The surface that the binder covered on this target, a peptidase M23 domain-containing protein from Pseudomonadota, is a stretch of β-sheet and the loops around it. The strands offer valine, isoleucine, leucine and tyrosine side chains, with charged residues alongside. The binder was a helical miniprotein of 63 residues.

Target sequence: MPAAVSAKGWRWPAQGQLIGRFVAGDPKRQGIDIAGNAGQPVLAAADGVVVYSGAGLVGYGELIIVKHSDEWLSAYAHNRRRLVGEGAQVKAGQQIAELGRTGTSRDMLHFEVRRNGKPVDPLQVLPPP

Starting binder: ESERERAYRFLRAARRVIERDLEAFQRLKKEFYNPGFSESVATMIDQLIAFFLDAYRAERERQ

Predicted complex (target, then binder):
């Protein structure tokens, strides 16, 4: 059974139904997808610093990347509006964006987690639903 | 200019090159990464660059 508790106190970045799962080795499935409503708060999953805030990566739409430590990084895609810029310090549970559908076909959050640069299944680090 | 601000300038430039020319990106990285970055900022750069490279490769595979 996957561990329910993250090393860094990870929290869910959005409320909603899980509609997509991580698949190792599949470049289209490097995180999870959480269905939501346009404008719904997107929250930082853990404390960190925003290291990317932009729309320059094809397929991600309006994207935020947060560095939590030398080990951990997370990404928040498809936002309709980004509320934080590069260099901003954020706390777990702080709203950083509004959920949308930029770069995708429905309102959802695409959420990725990396450990030491490698994508990992976010369900292995997020708490139980 | 702070070390972090210099890192973000590098990362903005690197992102533009990475979509077109991985070799140019690696040369740009060597120019900025070797001098003047603390270990923690260098790690941040490496983490972001790994993300950017994966995104670029994923886009190429869609085509």
């Amino acid at each position: 059974m996957p561990a329910a508790v993250s090393a860094k106190g990870w929290r869910w970045p959005a409320q909603g139904q899980l509609i997509g799962r991580f698949v190792a080795g599949d470049p289209k499935r490097q995180g999870i997808d959480i269905a939501g409503n346009a404008g719904q708060p997107v929250l930082a999953a853990a404390d960190g610093v925003v290291v990317y805030s932009g729309a320059g990566l094809v397929g991600y739409g309006e994207l935020i990347i947060v560095k939590h430590s030398d080990e951990w990084l997370s990404a928040y895609a498809h936002n309709r509006r980004r509320l934080v810029g590069e260099g901003a310090q954020v706390k777990a549970g702080q709203q950083i964006a509004e959920l949308g559908r930029t770069g995708t076909s429905r309102d959802m959050l695409h959420f990725e987690v990396r450990r030491n640069g490698k994508p990992v299944d976010p369900l292995q680090v997020l708490p139980p639903p | 200019e702070s070390e972090r601000e210099r890192a973000y300038r590098f990362l903005r430039a690197a992102r533009r090159v990475i979509e077109r020319d991985l070799e140019a990106f690696q040369r740009l990285k060597k120019e900025f990464y070797n001098p003047g970055f603390s270990e923690s900022v260098a790690t941040m750069i490496d983490q972001l660059i790994a993300f950017f490279l994966d995104a670029y490769r994923a886009e190429r595979e869609r085509q």

None of these binders was made or assayed; all structures and binding effects are predictions.

In the starting complex, the binder's helix 3 laid M44, L48, F51, F52 and A55 along the target, with Q47 and D54 making polar contacts beside them. Helix 1 contributed Y8, R12 and R15. Each mutant was made from the baseline, the best design up to that point, and its edits were carried forward only if it did better.

## Mutant 1: E19K and Q47S

With E19K and Q47S, the design was less likely to bind, by the model. The binder's Q47 had hydrogen-bonded to the backbone of target D70 and rested against L73. The shorter serine lost that bond and only grazed L73. In a binder loop, E19 had brushed target G56 and L57, whereas lysine found no lasting partner. Lost reach at position 47 is a plausible cause, though the edits were not separated.

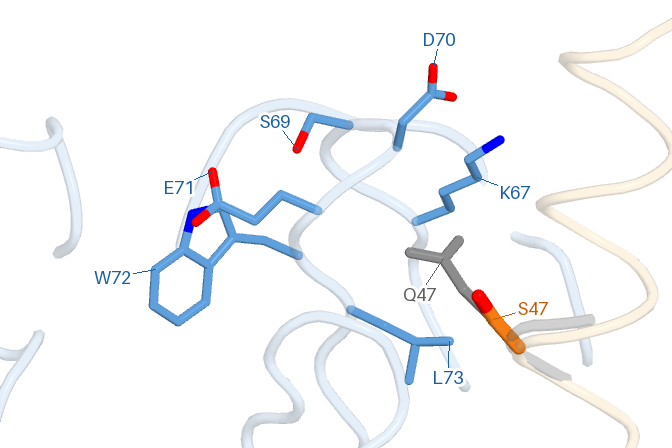
Q47S near target D70 and L73, with the old side chain gray, the new one orange and target residues blue. Throughout, dashed lines are the polar contacts of just the one model drawn; the discussion ignores those that don't recur across predictions.

## Mutant 2: L48N and E61D

The pair L48N and E61D was expected to reduce affinity. L48, in the middle of binder helix 3, had sat against target V51 and I65. Asparagine traded those contacts for a hydrogen bond to the V51 backbone, probably a poor return for putting an amide on a nonpolar patch. At the end of the helix, aspartate lost the contact that E61 had made with target P27.

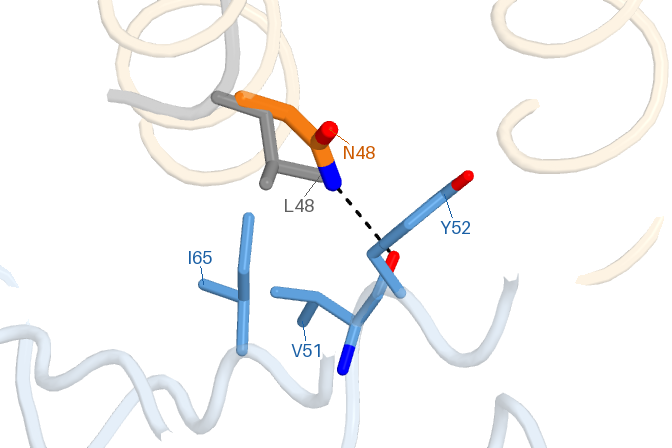
L48N beside target V51, Y52 and I65.

## Mutant 3: A50K and F51I

Combining A50K with F51I lowered the predicted likelihood of binding. The binder's F51 ring had occupied a pocket formed by target L57, Y60, I65, A75, E112 and R114. Isoleucine kept only I65 and R114, and binder D54 stopped lying against R114. The new K50 leaned on target G117, which alanine had only skimmed. An underfilled pocket seems the likelier problem.

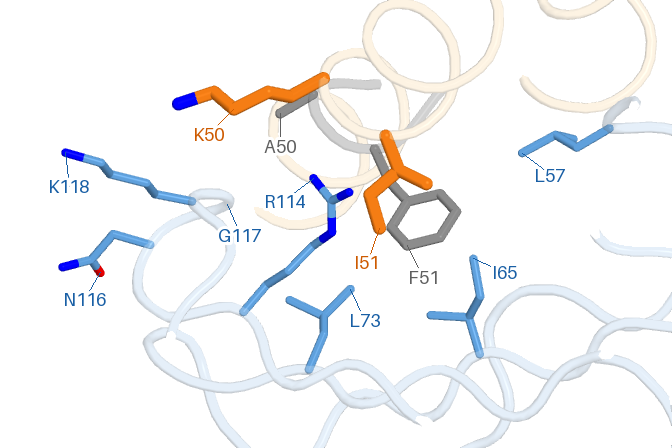
F51I and A50K with target L57, I65, R114 and G117.

## Mutant 4: E61Q

E61Q left the expected affinity about the same, and the edit was not kept. Glutamine lay against target P27 as glutamate had. The two side chains are nearly the same shape, so the negative charge at this end of helix 3 apparently mattered little.

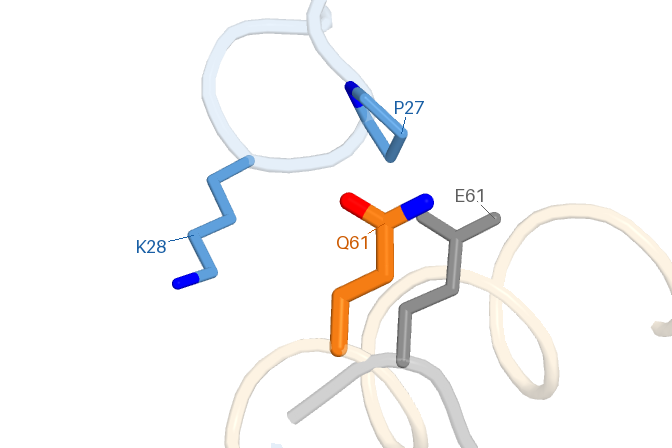
E61Q next to target P27 and K28.

## Mutant 5: R4Y and Q47T

R4Y together with Q47T made binding far less likely, by the model. Threonine touched target L73 and G117 but lost the hydrogen bond to the D70 backbone, and binder T43 also came away from D70. On helix 1, tyrosine just reached target K67, where arginine had made no stable contact. The missing bond and a β-branched residue within a helix could both have hurt, but a cost from R4Y cannot be excluded.

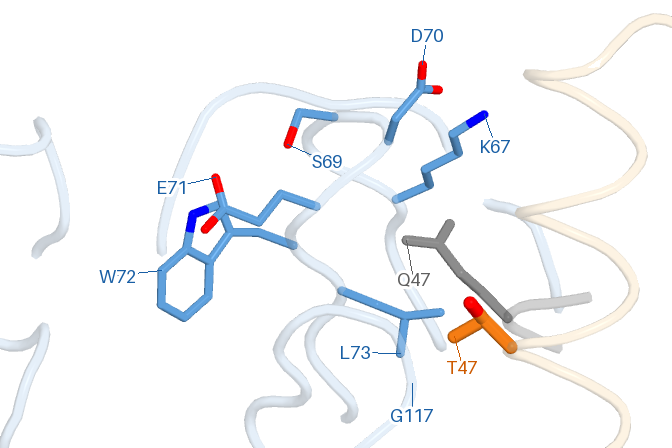
Q47T among target K67, D70, L73 and G117.

## Mutant 6: F51I

On its own, F51I was expected to reduce affinity sharply. Isoleucine again held target I65 and R114 while giving up L57, Y60, A75 and E112. Hydrophobicity alone was evidently insufficient, and the pocket seems to need the length and flat face of a ring. The loss was larger than in mutant 3, suggesting that A50K had cushioned it there.

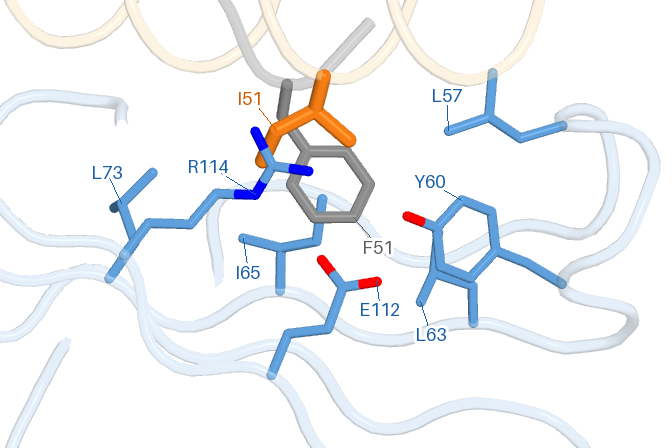
F51I amid target L57, Y60, I65, E112 and R114.

## Mutant 7: R12I and Q47E

The mutant carrying R12I and Q47E was less likely to bind, according to the model. Isoleucine removed the salt bridge from helix 1 to target E86 and put nothing in its place. Glutamate stayed on target L73 but exchanged the D70 backbone bond for a salt bridge with K67, while binder S40 and T43 lost their holds on that region. Unlike glutamine, glutamate cannot donate a hydrogen bond to a carbonyl. Either edit could account for the result.

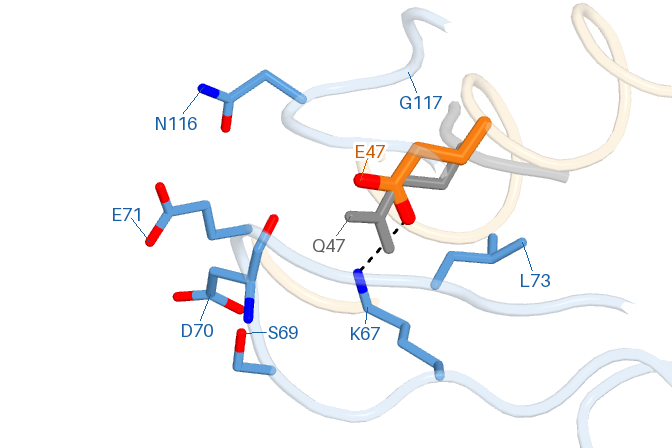
Q47E with target K67, D70 and L73.

## Mutant 8: A50D and A55G

Predicted affinity fell with A50D and A55G. The methyl group of binder A55 had tucked against target L57 and Y60, and glycine retained only a glancing contact with L57. Aspartate at position 50 came near target R114 without forming a salt bridge. Glycine both removes nonpolar surface and tends to loosen a helix, which makes it a reasonable suspect, although it was never tried alone.

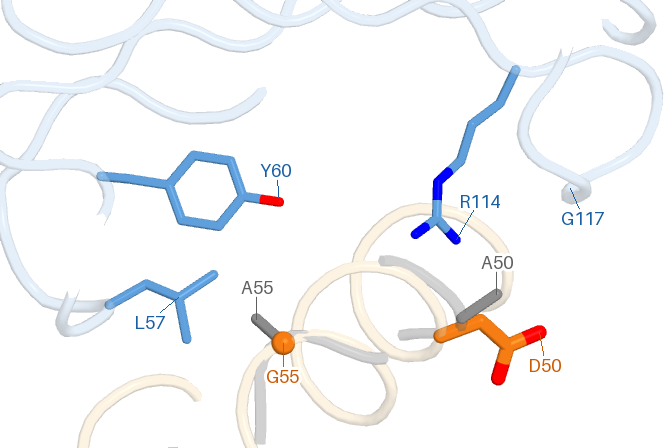
A55G and A50D facing target L57, Y60, R114 and G117.

## Mutant 9: F52K

By the model, F52K left the design far less likely to bind. The binder's F52 had covered Y52 and L57 of the target. With lysine there, the binder could not be placed reliably, so no new contacts can be described. A charged group is presumably a poor match for that aromatic and aliphatic surface.

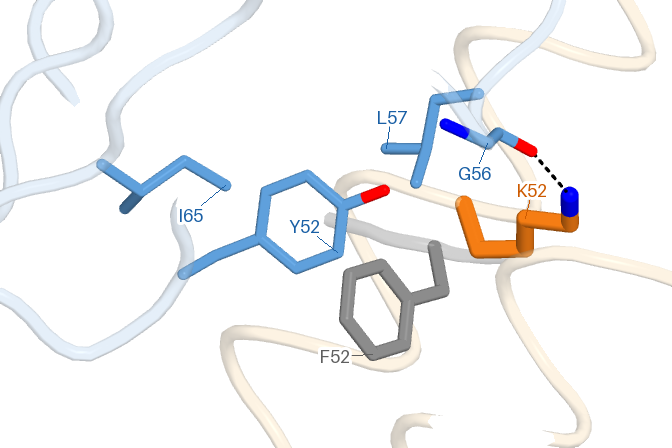
F52K shown with target Y52, G56, L57 and I65.

## Mutant 10: F52I

F52I brought a large drop in expected affinity. Isoleucine kept target L57 but no longer reached Y52, and a turn away, binder L48 lost target V51 and I65. New polar contacts from binder R15 did not compensate. Taken with the lysine result, this suggests that the ring both covers its own patch and helps seat the neighbouring part of helix 3.

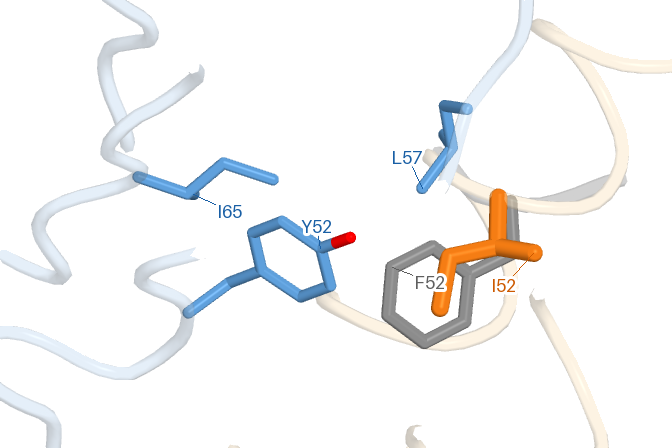
F52I beside target Y52, L57 and I65.

## Mutant 11: E61D

With E61D alone, the design was about as likely to bind as the baseline, by the model, and the starting sequence stayed in place. Aspartate lost touch with target P27, so that contact appears dispensable. This also points to L48N as the damaging edit in mutant 2.

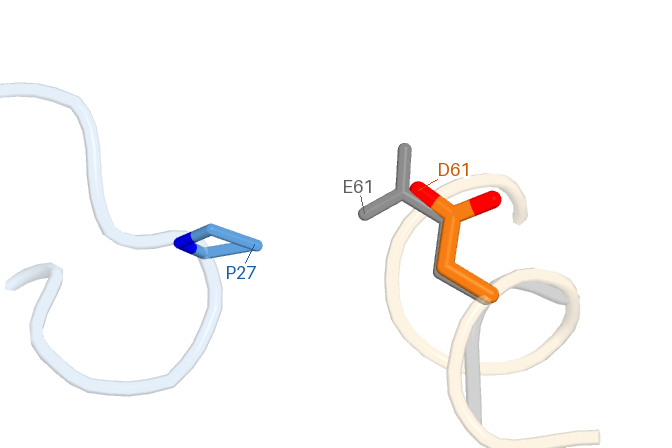
E61D and target P27.

## Mutant 12: Y8W

Y8W was expected to reduce affinity. The tyrosine on binder helix 1 had lain against target V51 and hydrogen-bonded to the backbone of V50. Tryptophan kept V51, added E86 and lost the hydrogen bond. The larger indole may fit this site less comfortably, but the contacts alone do not settle the reason.

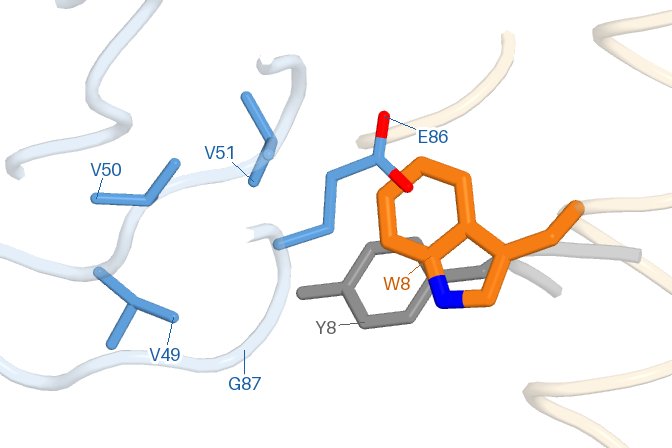
Y8W near target V50, V51, E86 and G87.

## Mutant 13: L48H

Binding became much less likely in the model with L48H. Where leucine had bridged target V51 and I65, histidine made no persistent contact, and binder R15 slipped off target L57. As with asparagine, a polar side chain seems ill suited to this nonpolar part of the sheet.

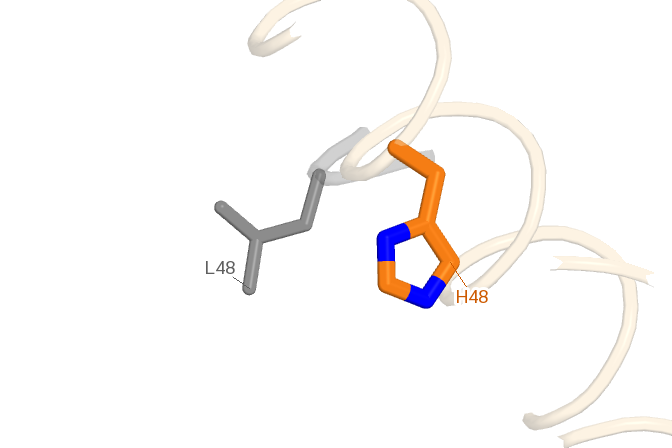
L48H, with the old binder superimposed on the new pose.

## Mutant 14: M44D and A58M

Together, M44D and A58M were expected to reduce affinity greatly. The binder's M44 had stretched across target V51 and K67. Aspartate formed a salt bridge with K67, but it left V51 and brought its charge close to target D70, while binder S40 and T43 lost their contacts. Farther along helix 3, M58 kept target P27 and added Y60. Repulsion and lost nonpolar cover at position 44 offer the readier explanation, though neither edit was isolated.

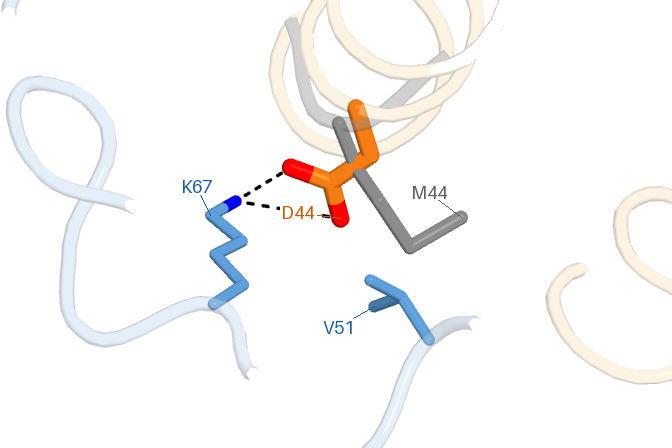
M44D with target V51 and K67.

## Mutant 15: Y8F

Y8F was expected to enhance affinity, and this mutant became the baseline. Phenylalanine gave up the hydrogen bond to target V50, stayed on V51 and settled against E86 and G87. Elsewhere, binder Q47 gained contact with target K67, and binder Y56 with target L57. The hydroxyl may have cost more to desolvate than its bond returned. Since tryptophan had lost the same bond and done worse, a compact, nonpolar ring appears to fit best.

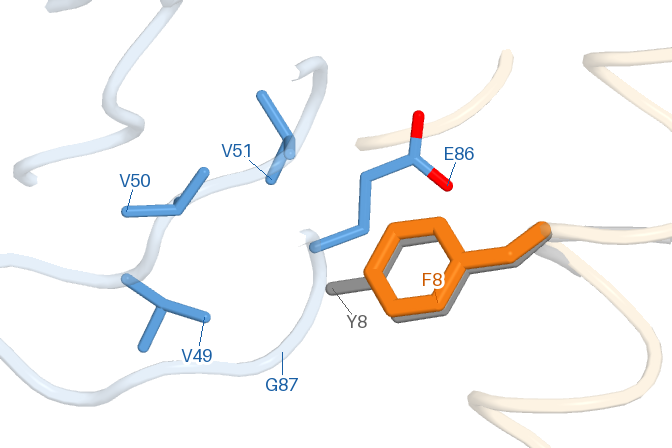
Y8F near target V50, V51, E86 and G87.

## Mutant 16: R12H and E19Q

Adding R12H and E19Q made the design more likely to bind, by the model, and both joined Y8F in the baseline. Histidine replaced the salt bridge to target E86 with a hydrogen bond and close contact to the same residue, a partner that isoleucine had abandoned in mutant 7. Binder position 19 had no stable target contact before or after. A snugger fit at E86 may explain the gain, but an indirect effect of removing the loop's charge is also possible.

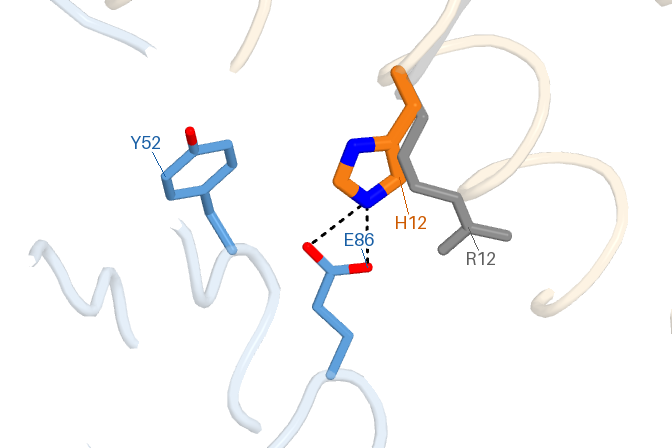
R12H beside target Y52 and E86.

## Mutant 17: S40T and L48F

S40T with L48F cut the predicted likelihood of binding severely. In the baseline, the backbone of binder S40 had hydrogen-bonded to target K67, and L48 had fitted against target V51 and I65. The mutant gave no trustworthy arrangement of the complex. Phenylalanine may be too bulky for the leucine's place, although threonine could have contributed.

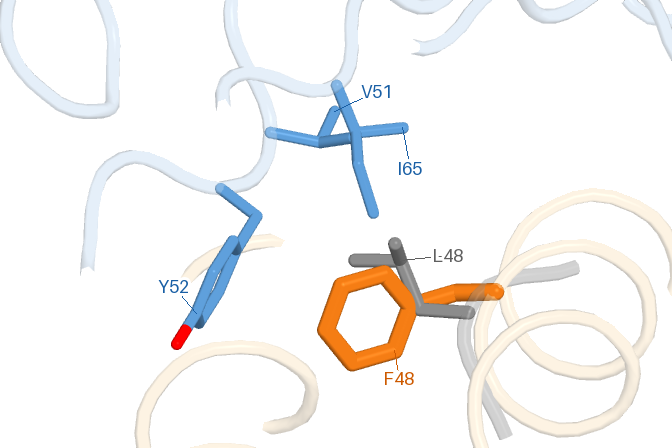
L48F shown with target V51, Y52 and I65.

## Mutant 18: H12N and F51D

For H12N and F51D, the expected loss of affinity was large. The edits removed the histidine that had engaged target E86 and the ring that had filled the pocket around target I65, and the binder's position became uncertain. Aspartate would put a charge among nonpolar residues and near target E112, probably a greater cost than the change on helix 1.

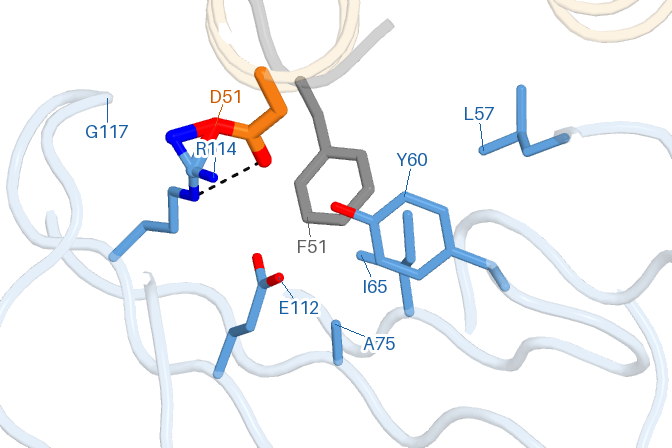
F51D with target L57, Y60, I65, A75, E112 and R114.

## Mutant 19: R4V and F51N

The combination of R4V and F51N was far less likely to bind, by the model. Binder R4 had only brushed target V49 and G87, whereas F51 had been enclosed in its pocket. No dependable complex emerged from which to read new contacts. Although R4V may have played a part, the result fits the idea that a smaller side chain, even an uncharged one, cannot stand in for the ring.

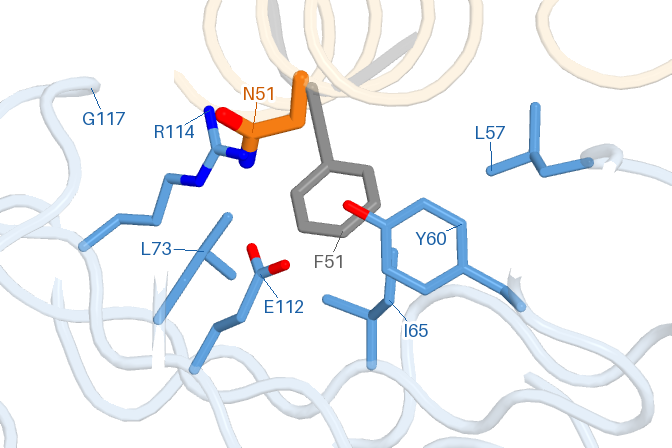
The F51N mutant overlaid on the earlier design's pose, with target L57, Y60, I65, E112 and R114.

## The resulting design

The best design overall was mutant 16, which carried Y8F, R12H and E19Q. It was more likely to bind than the starting design, by the model, and its interface was predicted with confidence.

Final binder: ESERERAFRFLHAARRVIQRDLEAFQRLKKEFYNPGFSESVATMIDQLIAFFLDAYRAERERQ

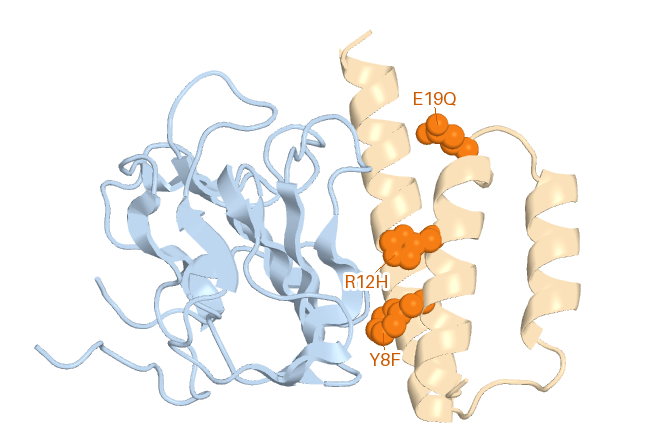
The whole final complex, with the target pale blue, the binder pale orange and the side chains changed by Y8F, R12H and E19Q as orange spheres.

## What this target wants from a binder

The predictions favored a closely fitted nonpolar core on binder helix 3: phenylalanine at 51 for the pocket between target L57, Y60, I65 and R114, phenylalanine at 52 over target Y52 and L57, and leucine at 48 on target V51 and I65. Isoleucine replaced neither ring, and every mutant with a polar or charged residue at these positions fared worse.

Around that core, the favored designs kept binder M44, A55 and a Q47 able to reach the target's backbone at D70, although this evidence came from paired edits. Binder position 61 tolerated both a shorter and a neutral side chain.

On helix 1, the predictions preferred phenylalanine at position 8 to tyrosine or tryptophan, and favored a histidine at 12 facing target E86, tried only alongside Q19. They argued against trading the core's nonpolar contacts for a new hydrogen bond or salt bridge.